Client: My target is the KH-like domain of the GTPase Der from Pelotomaculum thermopropionicum: MRISTPGLNALIREAVLRTPPPSDKGRRLKITYAVQGGIKPPKFVLFVNAPDLMHFSYLRYLENQIRAAFGFEGTPIRFVLRKKT

The starting design is a 78-residue minibinder: GKKEGLKLLKKMIKLLKKNEEAREIMIQAFEIYESNGEKGVKEVEKMVDNILDILKQDGLKDLAKEVKKVFKKFLKAQ

Folding the sequences together gives this model.
Amino acid sequence: MRISTPGLNALIREAVLRTPPPSDKGRRLKITYAVQGGIKPPKFVLFVNAPDLMHFSYLRYLENQIRAAFGFEGTPIRFVLRKKT
Amino acid sequence: GKKEGLKLLKKMIKLLKKNEEAREIMIQAFEIYESNGEKGVKEVEKMVDNILDILKQDGLKDLAKEVKKVFKKFLKAQ
């Protein structure tokens, strides 16, 4: 199953507004772009300012938002973090 | 035109066959351009820029240069 890039980015933007990622080490995580980078399993590439600021609990939150909007029940979802300034 | 643009994007997909992540993103860029033509070019540019970043981060500088060269031809054909 493949999610449209506009739909994915709209979902990520809404999820971040509802529950912002925690600030860490005096820096703020920003997710600047998202795209699906695989289908077996579904893999979502998140372009972020600082991958080391991402927490596993926040990835679980994003996973839950994706499942609620698009399904994937019973299917593992993977995230790949890529740095982008 | 559009036929030439699609051919060039398909060439880029072939170049990326060994990098699953970049290849999948390029397939989506191809579909966006196929559906939207010239109106989709800005989104395709964003996606290719991200592909180049992936390739460089993965140590594939020569491949990134080759992909960039083909994409310049794509932009010129617009």

How does it sit?

Consultant: All structures and binding effects here are model predictions, so experiments could show otherwise. Binder helices 2 and 3 lie across the target's strands. Binder I25, M47, N50 and I54 cover target V35, Y33 and F47. Around them, binder E21 and D58 pair with target R82, E24 with target R2, and D49 and D53 with target K84. This design is our first reference, the running best against which substitutions are judged.

Client: In helix 3, N50 touches target Y33, F47 and K84, I54 meets target F47 and R82, and Q57 hydrogen-bonds to target K83's backbone. Before I order N50A+I54V+Q57N, does it hurt binding?

Consultant: No, it's predicted to be essentially neutral, so the reference stays. A50 and V54 still cover the target's aromatics, and N57 rests against target R82. Links to target K84 are lost, perhaps offset by binder E21 pairing with target K43.

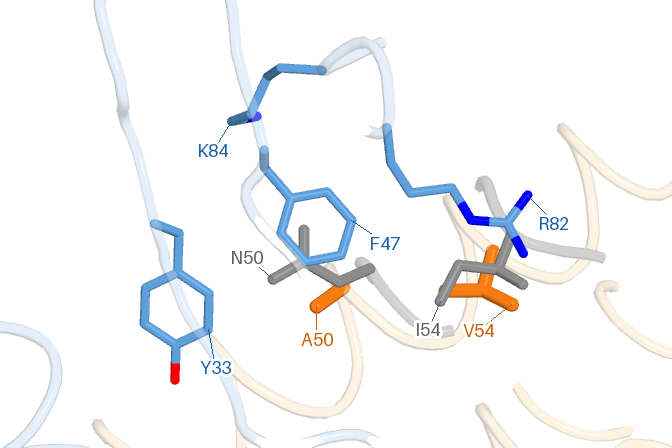
N50A+I54V beside target Y33, F47, R82 and K84, with old side chains gray, new ones orange and target residues blue. Dashes in these pictures mark polar contacts in a single prediction; the text goes by what most predictions agree on, which may be fewer bonds.

Client: Q28, in helix 2, hydrogen-bonds to target T5 and the backbone of target Q36. Does Q28F+N50V+I54V+Q57E disrupt association?

Consultant: Yes, predicted association is severely disrupted. No reliable pose emerges, so contacts cannot identify the culprit.

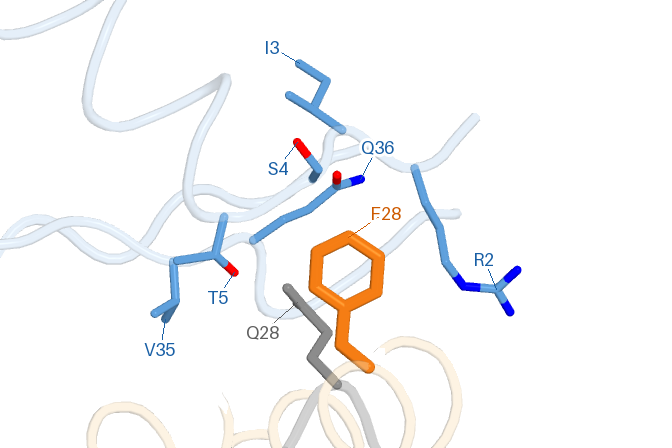
Q28F near target R2, T5 and Q36.

Client: I27 grazes target R2, and M47 leans on target Y33. Does I27Q+Q28L+M47L+N50M make the binder stick better?

Consultant: No, modelled binding is worse, and the placement is uncertain. Removing the hydrogen-bonding groups at binder positions 28 and 50 may contribute, but neither change is isolated.

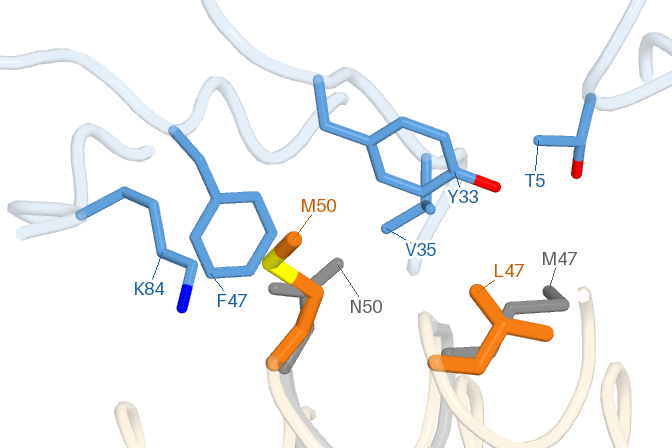
M47L+N50M near target Y33, F47 and K84.

Client: I25 touches target V35, while its helix 2 neighbors R23, M26 and I32 make no lasting contact. True or false: R23F+I25F+M26A+I32T strengthens binding.

Consultant: False; predicted binding is essentially unchanged. F25 reaches target V35, V45 and F47, so a ring apparently fits this hydrophobic patch, without a net gain in this combination.

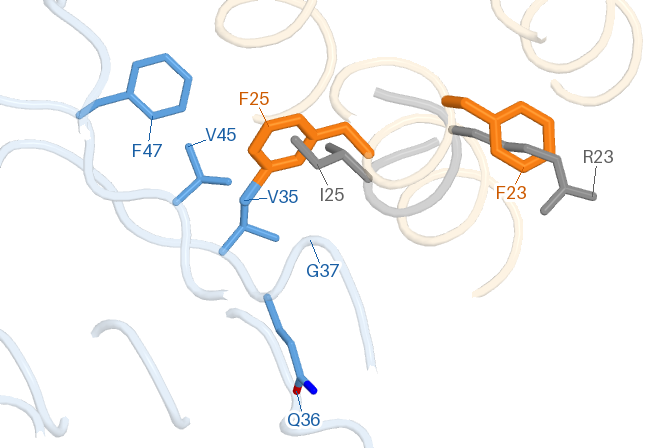
R23F+I25F with target V35, V45 and F47.

Client: E24 pairs with target R2 and lies against target G37; E43, in helix 3, hydrogen-bonds to target Y33. I only have budget for improvements. Does E24L+Q28R+E43M+N50E qualify?

Consultant: It doesn't; computed binding falls sharply, with no dependable pose. Removing an acid and adding an arginine near target R2 could turn attraction into repulsion.

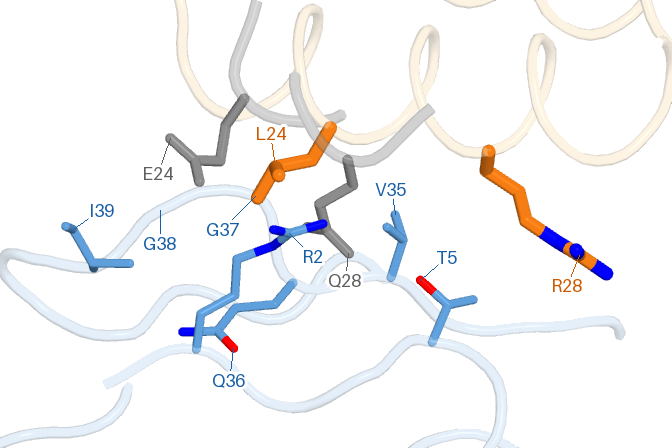
E24L+Q28R near target R2, T5, Q36 and G37.

Client: E21, in helix 2, touches target V45 and pairs with target R82; binder K39 has no stable contact. Tell me if E21G+I25Y+K39D+I54V compromises binding.

Consultant: Yes, predicted binding is compromised. The binder relocates, with Y25 against target R13, E14 and L17, and V54 against target L17 and R18. Losing E21's salt bridge may help release it from the original site.

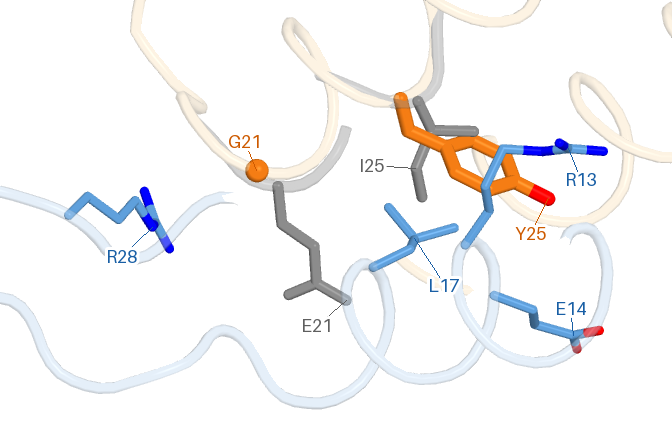
E21G+I25Y with target R13, E14, L17 and R28, the old binder overlaid on the new pose.

Client: E21D+E24D+N50V shortens the acids facing target R82 and R2. Before it goes on the order sheet, does it hurt binding?

Consultant: Yes, binding is expected to suffer, and the pose is unresolved. Charge is preserved, so glutamate's reach or greater helix preference may matter.

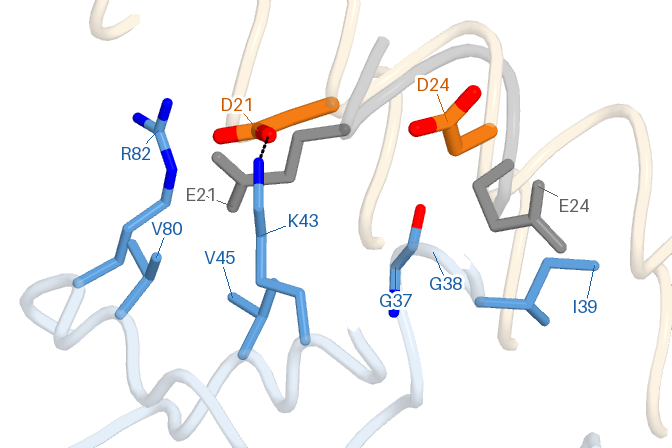
E21D+E24D near target G37, K43, V45 and R82.

Client: A22, in helix 2, has no regular target partner. Does A22V+Q28F+N50V, which removes side chains bonded to target T5, Q36 and K84, disrupt association?

Consultant: No, modelled association is about the same. F28 lies against target R2 and Q36, and V50 covers target Y33 and F47. Packing may replace hydrogen bonding here, so neither substitution is invariably harmful.

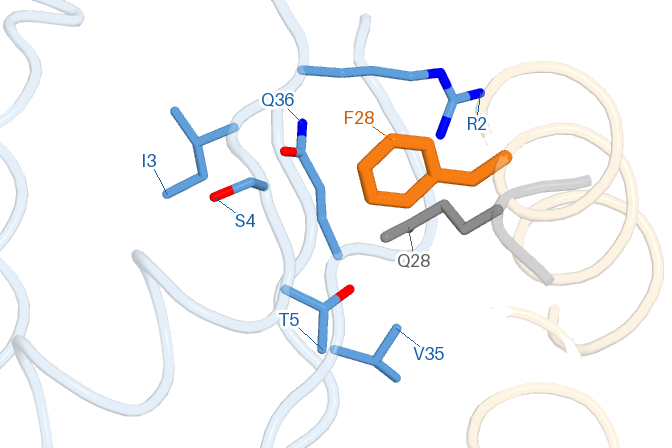
Q28F beside target R2, T5 and Q36.

Client: E31 brushes target R2, E43 bonds to target Y33, and D58 pairs with target R82. Does E31A+E43W+D58G make the binder stick better?

Consultant: No, predicted binding is much worse, with no trustworthy placement. Losing D58's salt bridge and adding bulk at position 43 are both plausible causes.

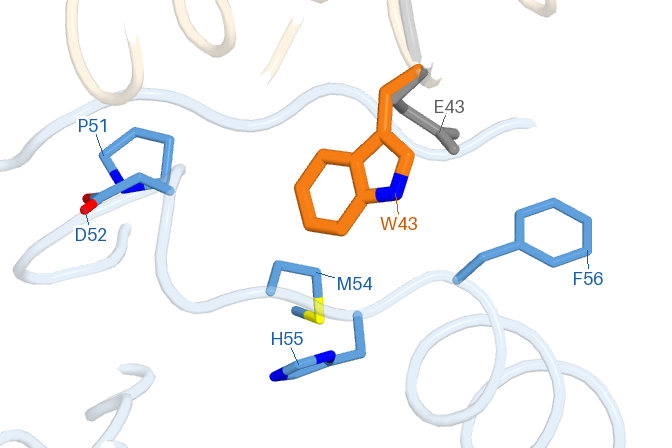
E43W with target P51, D52, M54, H55 and F56, the old binder overlaid on the new pose.

Client: Q28 bonds to target T5 and Q36, and M47 touches target Y33; binder G40 and F71 lack steady contacts. True or false: Q28N+G40A+M47Q+F71V strengthens binding.

Consultant: False; computed binding weakens. N28 hydrogen-bonds to target R2 and Q36, and Q47 to target Y33, so the contacts don't explain it. G40A or F71V might disturb the binder's own packing.

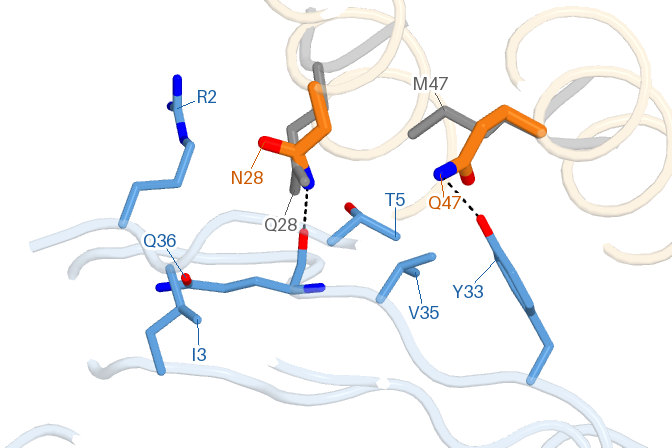
Q28N+M47Q near target R2, Y33 and Q36.

Client: N50 sits on target Y33 and F47, while binder R23, N36 and A77 have no persistent partners. Does R23Y+N36K+N50P+A77E earn a place in my budget?

Consultant: It doesn't; predicted binding goes down. P50 keeps the aromatic contacts, but binder E43 and D49 lose their links to target Y33 and K84. Proline may distort helix 3.

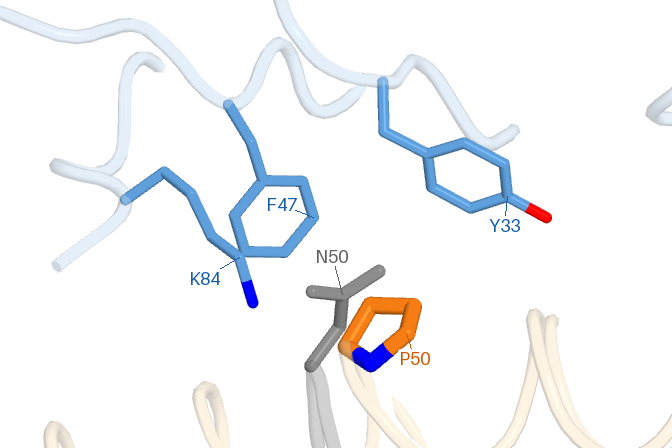
N50P beside target Y33, F47 and K84.

Client: E20, in helix 2, only skims target G37 and K43. Tell me if E20Y+N50E compromises binding.

Consultant: Yes, heavily in the prediction, and no pose is convincing. Both designs containing N50E fare badly, suggesting that a charge against target Y33 and F47 is costly.

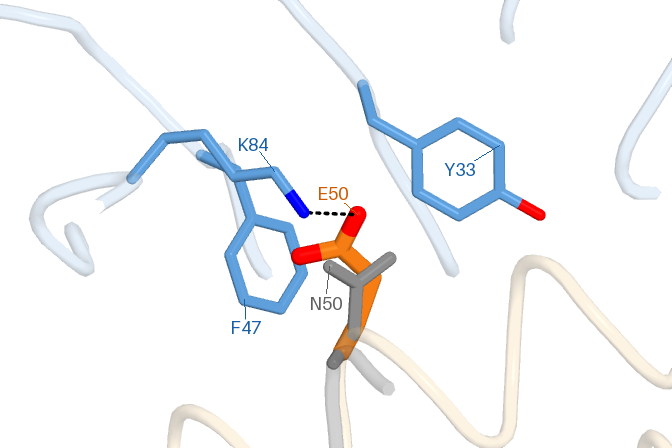
N50E beside target Y33, F47 and K84.

Client: E20T+E21Y+E43M+D58W replaces both acids paired with target R82. Before I order it, does it hurt binding?

Consultant: Yes, modelled binding suffers greatly, with no settled placement. Stripping four acids probably suits this basic surface poorly.

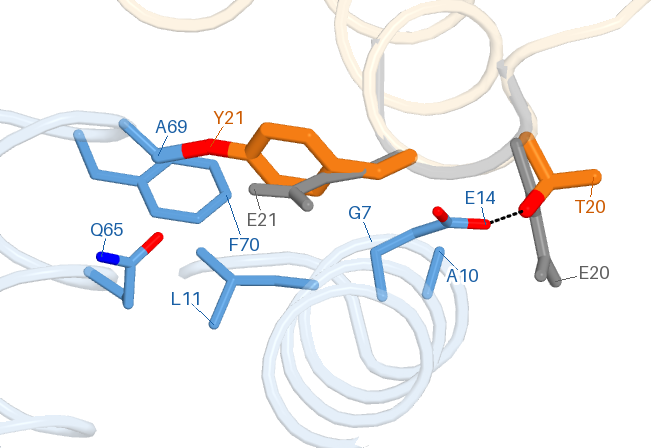
E20T+E21Y with target A10, L11, E14 and F70, the old binder overlaid on the new pose.

Client: E20P+E21K+N50V reverses a charge facing target R82. Does it disrupt association?

Consultant: Yes, predicted association is badly disrupted. The pose is uncertain, but K21 could repel target R82, and P20 could alter the start of helix 2.

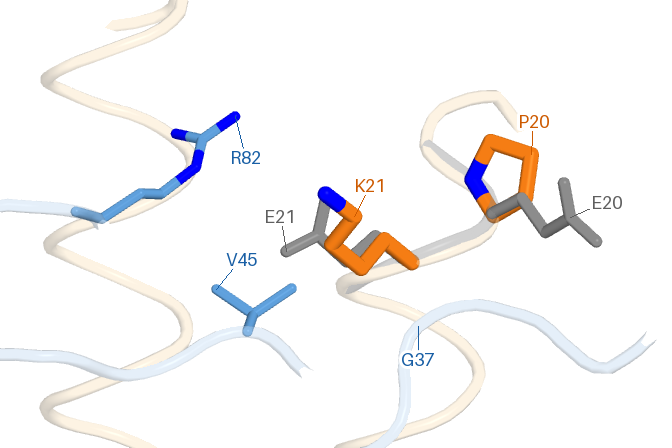
E20P+E21K with target G37, V45 and R82, the old binder overlaid on the new pose.

Client: M47 and N50 both touch target Y33, and N50 also meets target F47 and K84. Does M47Q+N50A make the binder stick better?

Consultant: Yes, predicted binding improves slightly, and this becomes the reference. Q47 hydrogen-bonds to target T5, while binder Q28 switches to target I3's backbone. A50 still covers target Y33 and F47. The rearranged bonds and alanine's helix preference could both help.

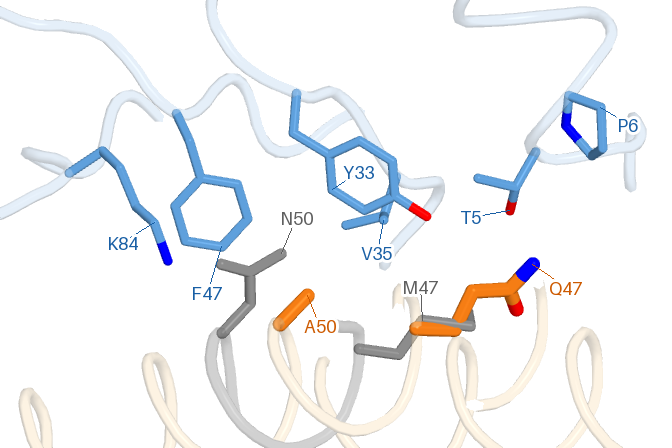
M47Q+N50A near target T5, Y33 and F47.

Client: Q28 now meets target I3 and S4, I54 touches target F47 and R82, and binder V41 has no lasting contact. True or false: adding Q28F+V41I+I54V strengthens binding.

Consultant: False; computed binding gets far weaker, without a reliable pose. Q28F and I54V each appear in a neutral design, but both designs combining them fare badly, so their costs may add up.

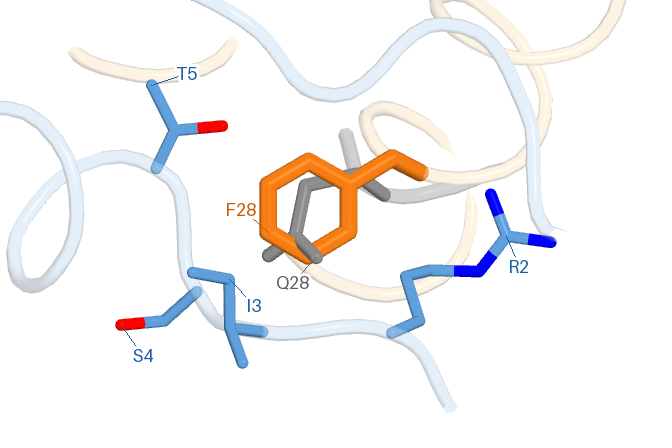
Q28F near target R2, I3, S4 and T5.

Client: E43 touches target P6 and bonds to target Y33, Q28 bonds to target I3, and binder loop residue N19 has no steady partner. Does N19S+Q28N+E43S qualify for my budget?

Consultant: It qualifies; predicted binding rises substantially, making this the reference. N28 keeps the bond to target I3 and lies against target R2, which binder E31 now pairs with. S43 only grazes target P6 and Y33. Shorter side chains may let the helices settle better, though no single substitution can take the credit.

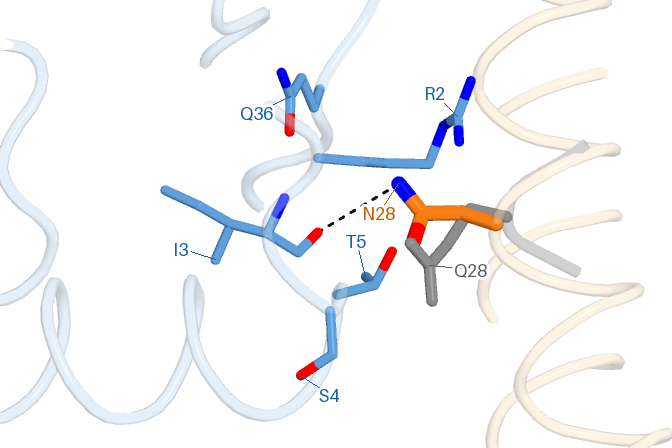
Q28N near target R2, I3 and S4.

Client: I32, in helix 2, now rests on target P6; binder I13, F30 and N36 have no consistent contacts. Tell me if I13K+F30V+I32E+N36R compromises binding.

Consultant: It doesn't; modelled binding strengthens slightly, and all four enter the reference. E32 still meets target P6, R36 brushes it, and binder N28 now hydrogen-bonds to target R2. That bond may help, but the contacts offer little further explanation.

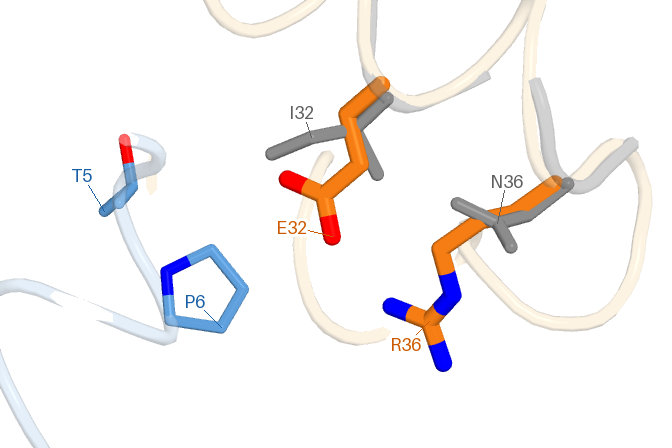
I32E+N36R beside target T5 and P6.

Client: E21 pairs with target K43 and R82, S43 skims target P6 and Y33, and I54 meets target F47 and R82. Binder V70, in helix 4, has no stable contact. Before I order E21K+S43E+I54V+V70A, does it hurt binding?

Consultant: Yes, predicted binding suffers severely, with no dependable pose, so the reference stays. Lysine between two positive target residues is a likely cause, consistent with the earlier E21K design.

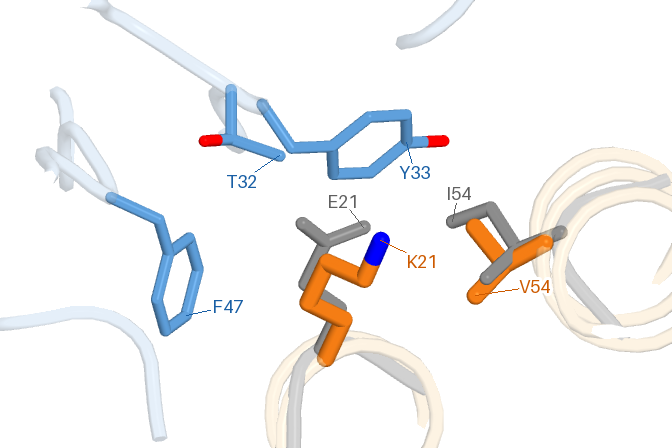
E21K+I54V with target T32, Y33 and F47, the old binder overlaid on the new pose.

Client: Which design comes out best?

Consultant: The one carrying I13K+N19S+Q28N+F30V+I32E+N36R+E43S+M47Q+N50A. Its interface is confidently modelled, and its predicted binding is far better than the starting design's: GKKEGLKLLKKMKKLLKKSEEAREIMINAVEEYESRGEKGVKSVEKQVDAILDILKQDGLKDLAKEVKKVFKKFLKAQ

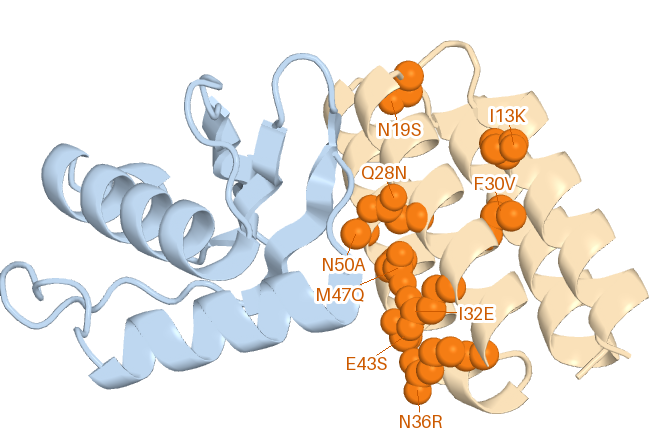
The final complex, with the target pale blue, the binder pale orange and side chains that differ from the start as orange spheres.

Client: What does this target want from a binder?

Consultant: The predictions favor a nonpolar center flanked by acids. Binder I25, A50 and I54 cover target V35, Y33 and F47. Binder E21 pairs with target K43 and R82, E24 with target R2, and D58 with target R82.

They also favor neutral hydrogen-bonding side chains: N28 for target R2 and I3, Q47 for target T5, and Q57 for target R82 and K83, alongside a small serine at binder position 43.

In the binder, they argue against removing or shortening those acids, reversing the charge at 21, placing glutamate or proline at 50, or putting a large hydrophobic residue at 43. Because the substitutions come in groups, each of these preferences remains an inference.